# Edits to a nanobody designed against a DUF6884 domain-containing protein

The target was a DUF6884 domain-containing protein from Bacillaceae.

Target sequence: MYVKQLSVIPCGIKKIWDKQPELGPVPAGEAYIGTFHRLCQNYAEMFTDQWVVLSAKHGFLFKEDIVDRNYDVTFNQKNKEIISYDHLREQVKEKGLAQFDELIVLTGKKYKIVINESFDDSMPRSFPLLQCKGIGYMQQLLKKAVEEGKPLTKENL

Starting nanobody, numbered sequentially: EVQLVESGGGLVKPGGSLRLSCAASGFIEPHFADAWFRQAPGKEREFVSKITRSDDTYYADSVKGRFTISRDNAKNSLYLQMNSLRAEDTAVYYCAREFRNPSGYIEIWGQGTLVTVSS

Here is the predicted structure of the unmutated complex.
Amino acid sequence: MYVKQLSVIPCGIKKIWDKQPELGPVPAGEAYIGTFHRLCQNYAEMFTDQWVVLSAKHGFLFKEDIVDRNYDVTFNQKNKEIISYDHLREQVKEKGLAQFDELIVLTGKKYKIVINESFDDSMPRSFPLLQCKGIGYMQQLLKKAVEEGKPLTKENL
Amino acid sequence: EVQLVESGGGLVKPGGSLRLSCAASGFIEPHFADAWFRQAPGKEREFVSKITRSDDTYYADSVKGRFTISRDNAKNSLYLQMNSLRAEDTAVYYCAREFRNPSGYIEIWGQGTLVTVSS
Repeated sequence: MYVKQLSVIPCGIKKIWDKQPELGPVPAGEAYIGTFHRLCQNYAEMFTDQWVVLSAKHGFLFKEDIVDRNYDVTFNQKNKEIISYDHLREQVKEKGLAQFDELIVLTGKKYKIVINESFDDSMPRSFPLLQCKGIGYMQQLLKKAVEEGKPLTKENL
Repeated sequence: EVQLVESGGGLVKPGGSLRLSCAASGFIEPHFADAWFRQAPGKEREFVSKITRSDDTYYADSVKGRFTISRDNAKNSLYLQMNSLRAEDTAVYYCAREFRNPSGYIEIWGQGTLVTVSS
């Protein structure tokens, strides 16, 4: 039986407009340029069927979804621009994200609540990077998985 | 149950080429990816190349530019074109088919084909 996986990856702070301020709208797959984000992209592309970015401002973005301009909104802020849980649930329905069989969540612990509010409790999900003591170890795990051609599973960790 | 059988291994001089094949037979199920791994004497099995369900390809750094993975879905076959072979490419080459089910990630392996690169 084939299990269809959706991965959820973080934005990171660094965006393409930090380097190219005059650049107009770009696809989400090109908008986020930090090291951790790019390692998550590489993993998600090699090992999962589809991925979305989780943006505190824009919610769930497919790689082809357009991001208009730079922004500085994170889930750690007290900011009215942070997307509501109701809107995130609407995106899950409208973008067909519940049609996948399970979530592979490559974000840190802080995003666990956001994922749990966005998807029904019955939707299987895993957080393979939460065992790591910090972002450096998370990056090492992602890089090793891609180099070895082996996904992060209980048996491989 | 799917079965994988590799072929095309043999003795070749440095700089030569070989084409490995992997035929899938038996009960064919939807799967995530097909891959090549290799194991040299005294070493651990290492990743060589992968082709995903969406036809994305990946290569280990040691083989990029020299090896090409491809597949023919009509024949249920996977291929590895190996060019510019070096002594360090000497290994038993395995094909693998990667599945996912509700309990996790599963790999089915072939029995391997020996490639020897020697003068």

All structures, and all gains, losses and ties in binding, were computed rather than measured.

Trial 1. The predicted consequence of R53T and D56K in CDR2 was stronger binding. R53 had rested against target Y2, whereas T53 only grazed target D49. D56 had lacked a steady partner, but K56 formed a salt bridge with target E45. This charge pairing plausibly outweighed the contacts lost here and in CDR3, although neither edit was tested alone. The variant became the parent, the design on which further edits were made.

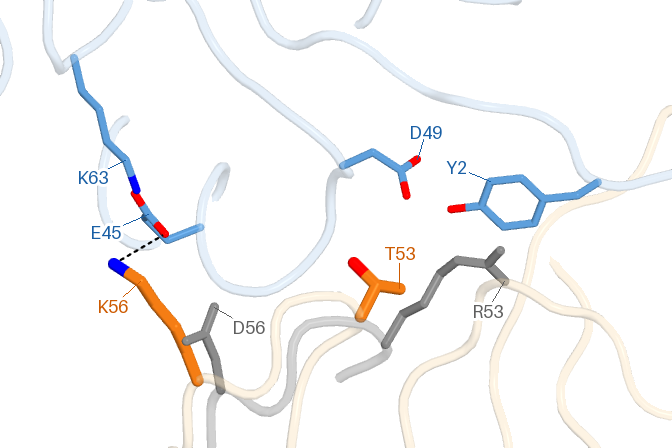
R53T and D56K near target Y2, E45, D49 and K63, with old side chains gray, new ones orange and target residues blue. Here and below, any dashes link polar atoms that lie close in one sampled model; some don't hold up in repeat predictions, and the text doesn't count them.

Trial 2. When edited by T53E and R100K, the binder was predicted to bind far less strongly, and the parent was kept. No reliable pose emerged. In CDR3, R100 had packed against and hydrogen-bonded to target V3 and Q5. Lysine may have replaced it poorly, or E53 may have repelled target D49.

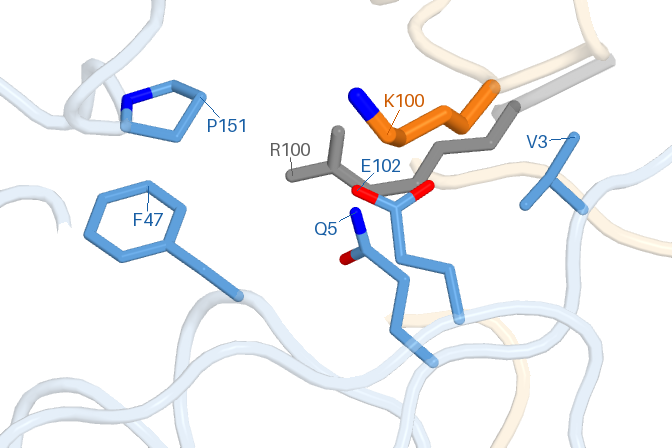
R100K with target V3, Q5 and F47.

Trial 3. The Y58F mutant was expected to bind more avidly than the parent, and replaced it. Both rings at this CDR2 position lay against target E45 and M46. Removing the hydroxyl preserved that packing and perhaps lowered the cost of shielding the ring from water.

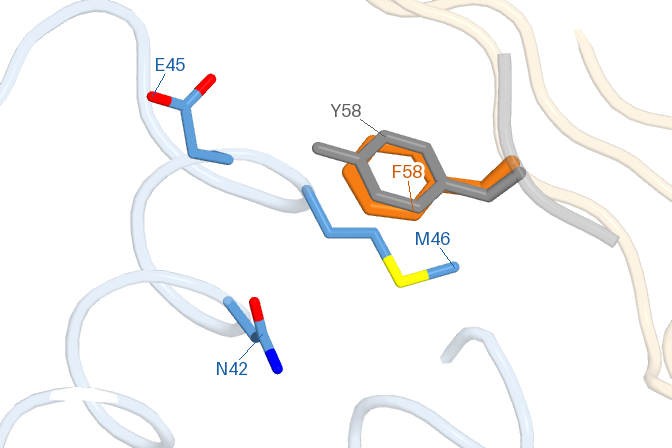
Y58F beside target N42, E45 and M46.

Trial 4. After P102I, the binder was predicted to bind more loosely, and the edit was dropped. The CDR3 proline had packed against target M1 and V3, which isoleucine only brushed, and a hydrogen bond from binder T53 to target D49 disappeared. In this otherwise unchanged loop, proline's rigidity may have helped maintain contact.

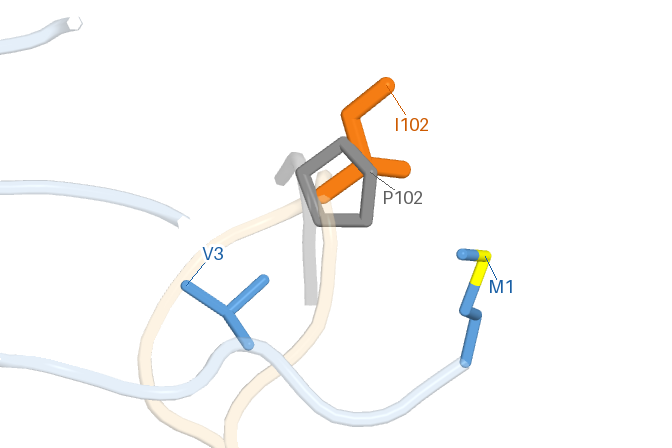
P102I with target M1 and V3.

Trial 5. Relative to the parent, P30G, H31Y and N101T seemed to leave modelled complex formation about the same, and were not adopted. In CDR1, Y31 made less contact with target Y2 than histidine had, while positions 30 and 101 stayed peripheral. New packing by binder F32 and F37 may have offset contacts lost in CDR2.

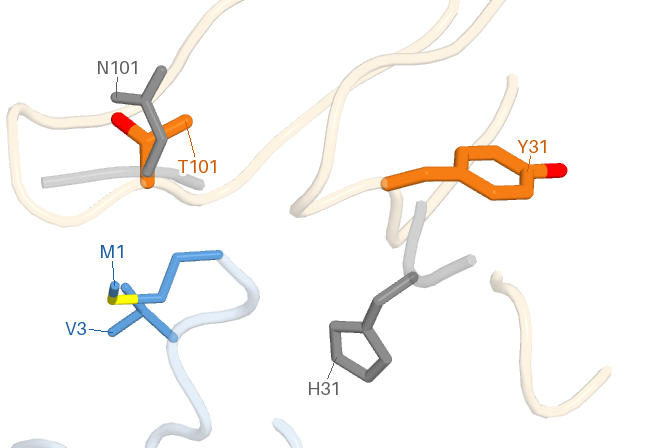
H31Y and N101T near target M1 and V3, with the old binder overlaid on the new pose.

Trial 6. The computed consequence of P30G alone was essentially preserved binding, so the parent stayed. Glycine, like proline, hardly reached target Y2. Binder F32 took over from H31 against that tyrosine, and R100 gained hydrogen bonds while CDR2 lost some packing against target M46. The proline appeared dispensable.

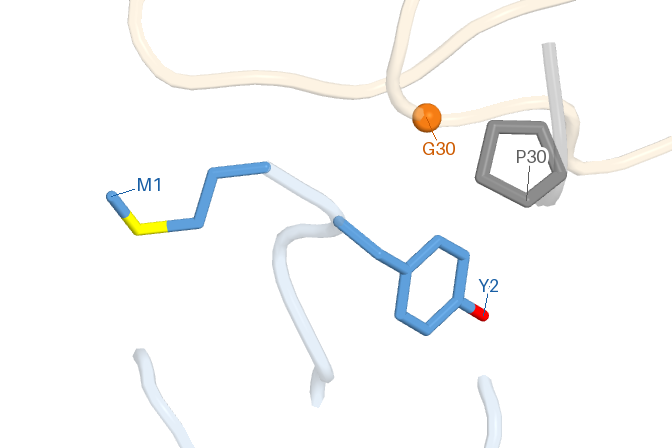
P30G near target M1 and Y2, with the old binder overlaid on the new pose.

Trial 7. When edited by H31Y alone, the binder was predicted to bind less strongly, and the edit was discarded. Either ring rested against target Y2. Binder T53 lost its hydrogen bond to target D49, but that had also happened in neutral trial 5, so the contacts did not clearly explain the decline.

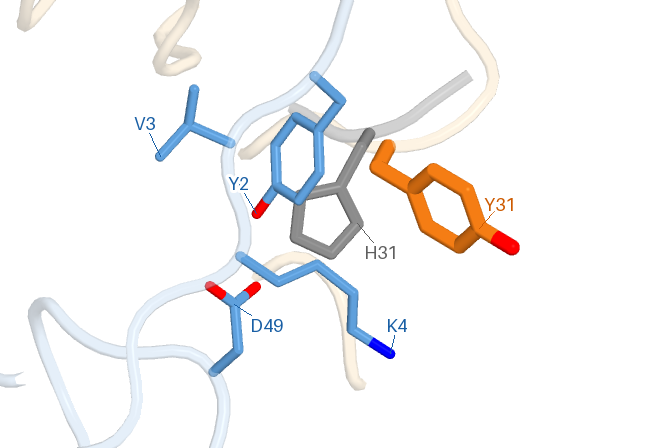
H31Y with target Y2, V3, K4 and D49.

Trial 8. The E29D and H31Y mutant was expected to bind far less avidly than the parent, and was set aside. It could not be placed on the target with confidence. Comparison with trial 7 suggested an added cost from shortening the acidic CDR1 side chain, which E29's faint contact with target Y2 did not explain.

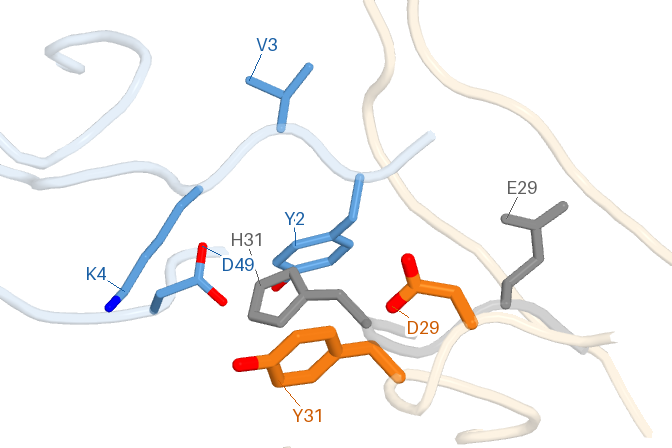
E29D and H31Y with target Y2, V3, K4 and D49.

Trial 9. After H31Y and R100H, predicted binding was looser, and the parent was retained. Y31 still met target Y2. H100 kept arginine's contacts with target V3 and Q5 and added a hydrogen bond to the backbone of target F47. Because H31Y alone had been unfavorable, the decline could not be assigned to R100H.

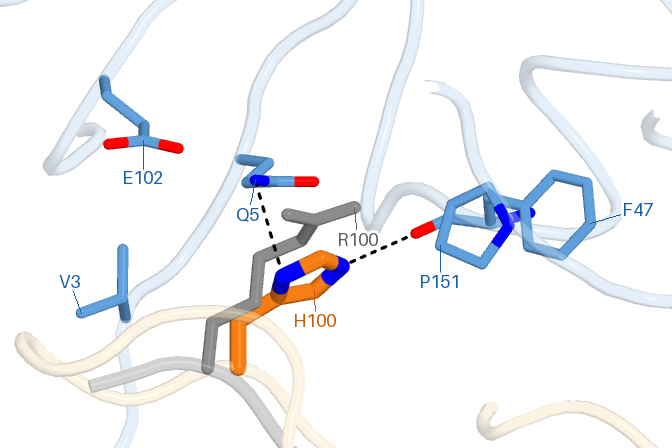
R100H with target V3, Q5 and F47.

Trial 10. Relative to the parent, P30I, T52M and F58M seemed to strongly disfavor modelled complex formation, and were rejected. I30 packed against target Y2 while H31 ceased to, and both CDR2 methionines kept their predecessors' partners, including target M46. Exchanging the rigid F58 ring for a flexible chain may have been costly, but the contacts did not account for so large a drop.

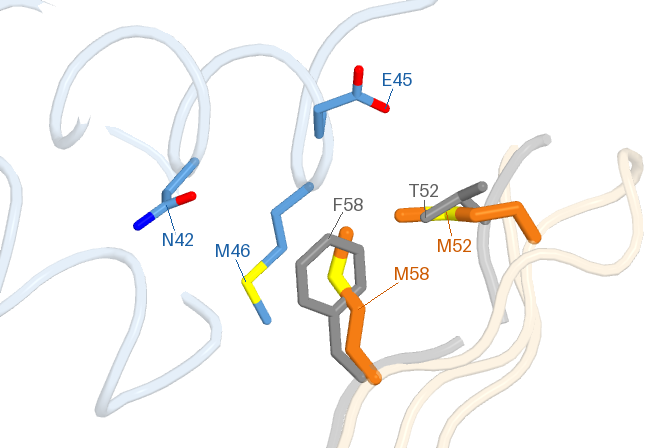
T52M and F58M beside target N42, E45 and M46.

Trial 11. The predicted consequence of P30F, K50F and E107W was greatly weakened binding, and none was kept. No dependable pose was found. In the parent, K50 of CDR2 had lain against target M46, and E107 of CDR3 had paired with target K150. Removing that salt bridge or crowding the interface with aromatic rings could have been responsible.

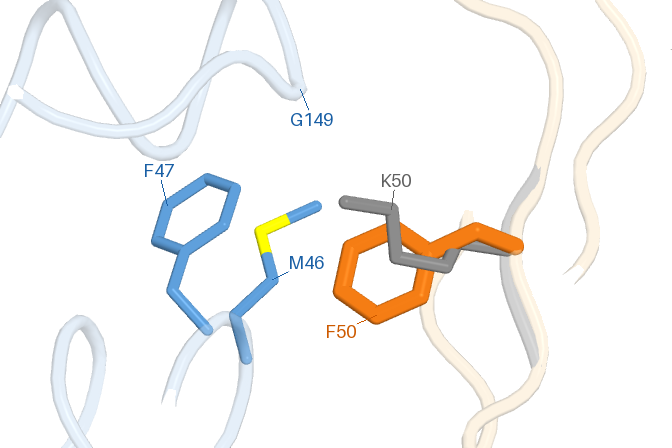
K50F near target M46, F47 and G149, with the variant overlaid on the earlier pose.

Trial 12. When edited by Y105V, the binder was predicted to bind far less strongly, and the parent stood. The CDR3 tyrosine had packed against target P151, whereas valine found no lasting contact. Aromatic faces pair well with proline rings, and valine was probably too short to substitute. Added hydrogen bonds from binder K50 and R100 did not compensate.

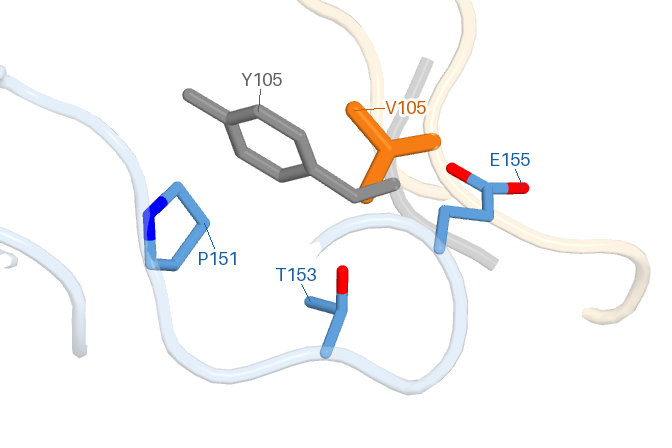
Y105V with target P151, T153 and E155.

Trial 13. The T52K, P102I and S103G mutant was expected to bind more avidly, and became the parent. K52 exchanged threonine's packing against target M46 for hydrogen bonds to the backbone of target E45 and T48. I102 nestled against target V3, D101, E102 and P124, and the G103 backbone hydrogen-bonded to target E102, where serine had had no steady partner. Since P102I alone had been unfavorable, glycine may have let the loop reposition isoleucine, although K52's share was not separated.

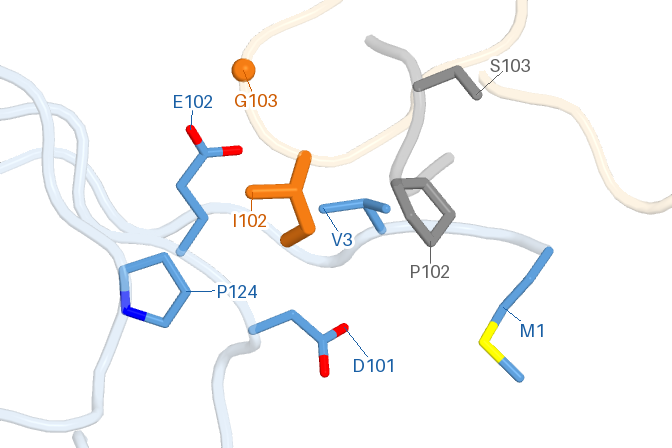
P102I and S103G with target V3, D101, E102 and P124.

Trial 14. After F32I, I102R and E107Y, the binder was predicted to bind more loosely, and the edits were dropped. In CDR1, I32 still reached target Y2 but not target F47. R102 only skimmed target V3, and binder G103 lost its hydrogen bond. Uncharged Y107 gave up the salt bridge to target K150. Any of these losses could have contributed.

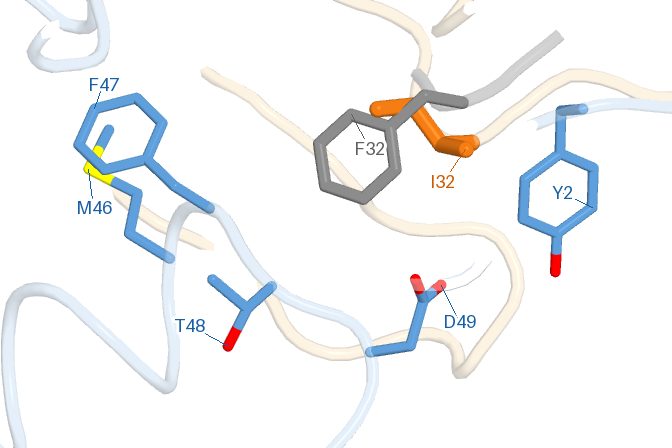
F32I with target Y2, F47 and T48.

Trial 15. Relative to the parent, G104E seemed to leave modelled complex formation unaffected, and was not carried forward. The CDR3 glycine had scarcely met target E155, and glutamate made no persistent contact, suggesting that it stayed clear of that like charge.

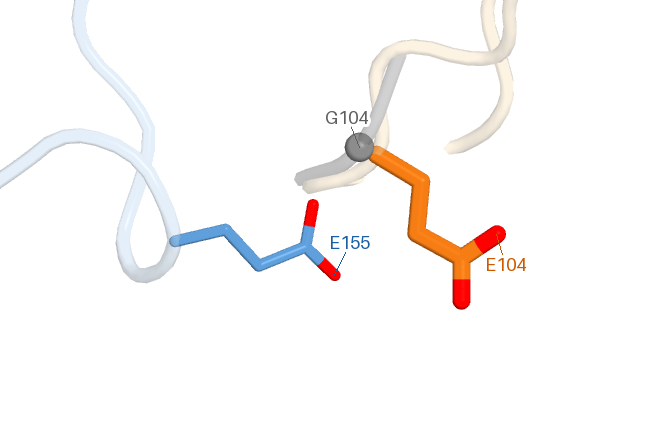
G104E near target E155.

Trial 16. The computed consequence of R100L and Y105F was weakened binding, so the parent remained. L100 made only a backbone hydrogen bond with target V3, losing arginine's packing, its bond to the target F47 backbone and its salt bridge with target D49. F105 retained target P151 but not T153. The missing polar groups probably mattered, though their effects were not separated.

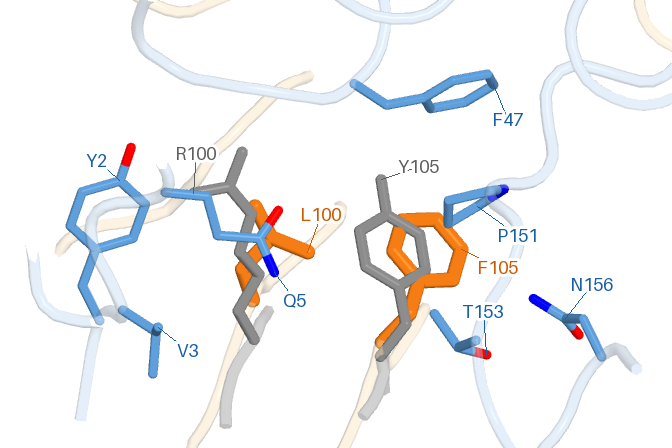
R100L and Y105F with target V3, Q5, P151 and T153.

Trial 17. When edited by F32I and I102R, the binder was predicted to bind about as strongly as the parent, which was kept. Both positions lost packing as in trial 14, perhaps offset by new contacts from binder K52 and R100. That trial differed only by E107Y, pointing to the lost salt bridge with target K150 as the likely cause of its decline.

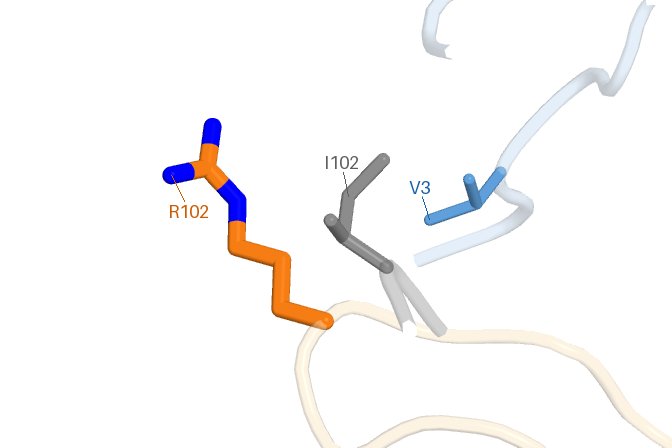
I102R near target V3, with the old binder overlaid on the new pose.

Trial 18. The K56P, I102L and Y105R mutant was expected to bind far less avidly than the parent, and was discarded. The salt bridges to target E45 and K150 vanished, and R105 lost tyrosine's hold on target P151 and T153. P56 now met target Y2 and D49, while L102 met target L39, suggesting that the whole binder had shifted.

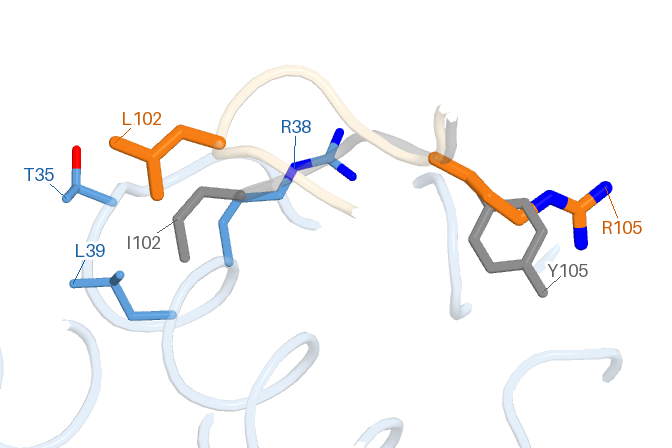
I102L and Y105R near target T35, R38 and L39, with the old binder overlaid on the new pose.

The best design came from trial 13 and carried T52K, R53T, D56K, Y58F, P102I and S103G. Its interface was modelled with confidence, and its predicted binding was far better than that of the starting nanobody.

Final sequence: EVQLVESGGGLVKPGGSLRLSCAASGFIEPHFADAWFRQAPGKEREFVSKIKTSDKTFYADSVKGRFTISRDNAKNSLYLQMNSLRAEDTAVYYCAREFRNIGGYIEIWGQGTLVTVSS

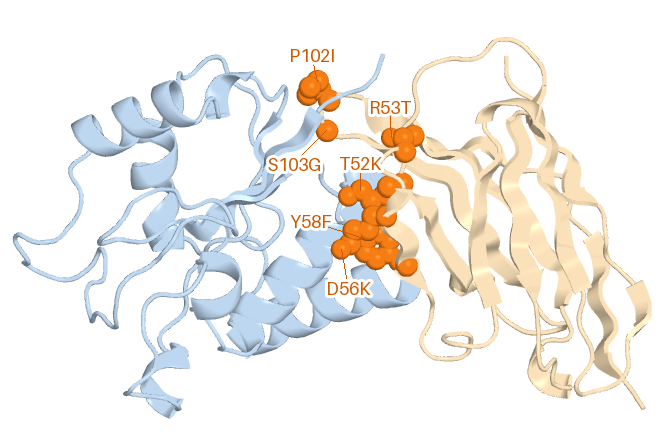
The final complex, with the target pale blue, the binder pale orange and side chains that differ from the start as orange spheres.

In CDR3, the predictions favored an aromatic ring at binder position 105 against target P151, and an acidic side chain at 107 opposite target K150. Arginine at 100 combined packing, hydrogen bonds and a salt bridge to target D49, although its replacements were never tested alone. Isoleucine at 102 was favored only alongside G103 and K52, and its packing did not appear essential.

In CDR2, the favored arrangement placed phenylalanine at 58 against target E45 and M46, lysine at 56 opposite the charge of target E45, and lysines at 50 and 52 within hydrogen-bonding reach of the target backbone. Binder F32 covered target Y2 and F47, while the unedited framework residues F37 and F47 together lay against target M46 and E148 to K150.

The predictions tolerated P30G and G104E but argued against shrinking Y105, removing the charge at 107, or introducing H31Y or P102I alone. They also disfavored the combinations that replaced R100, K50, K56 or F58, although the individual costs of those replacements remained unresolved.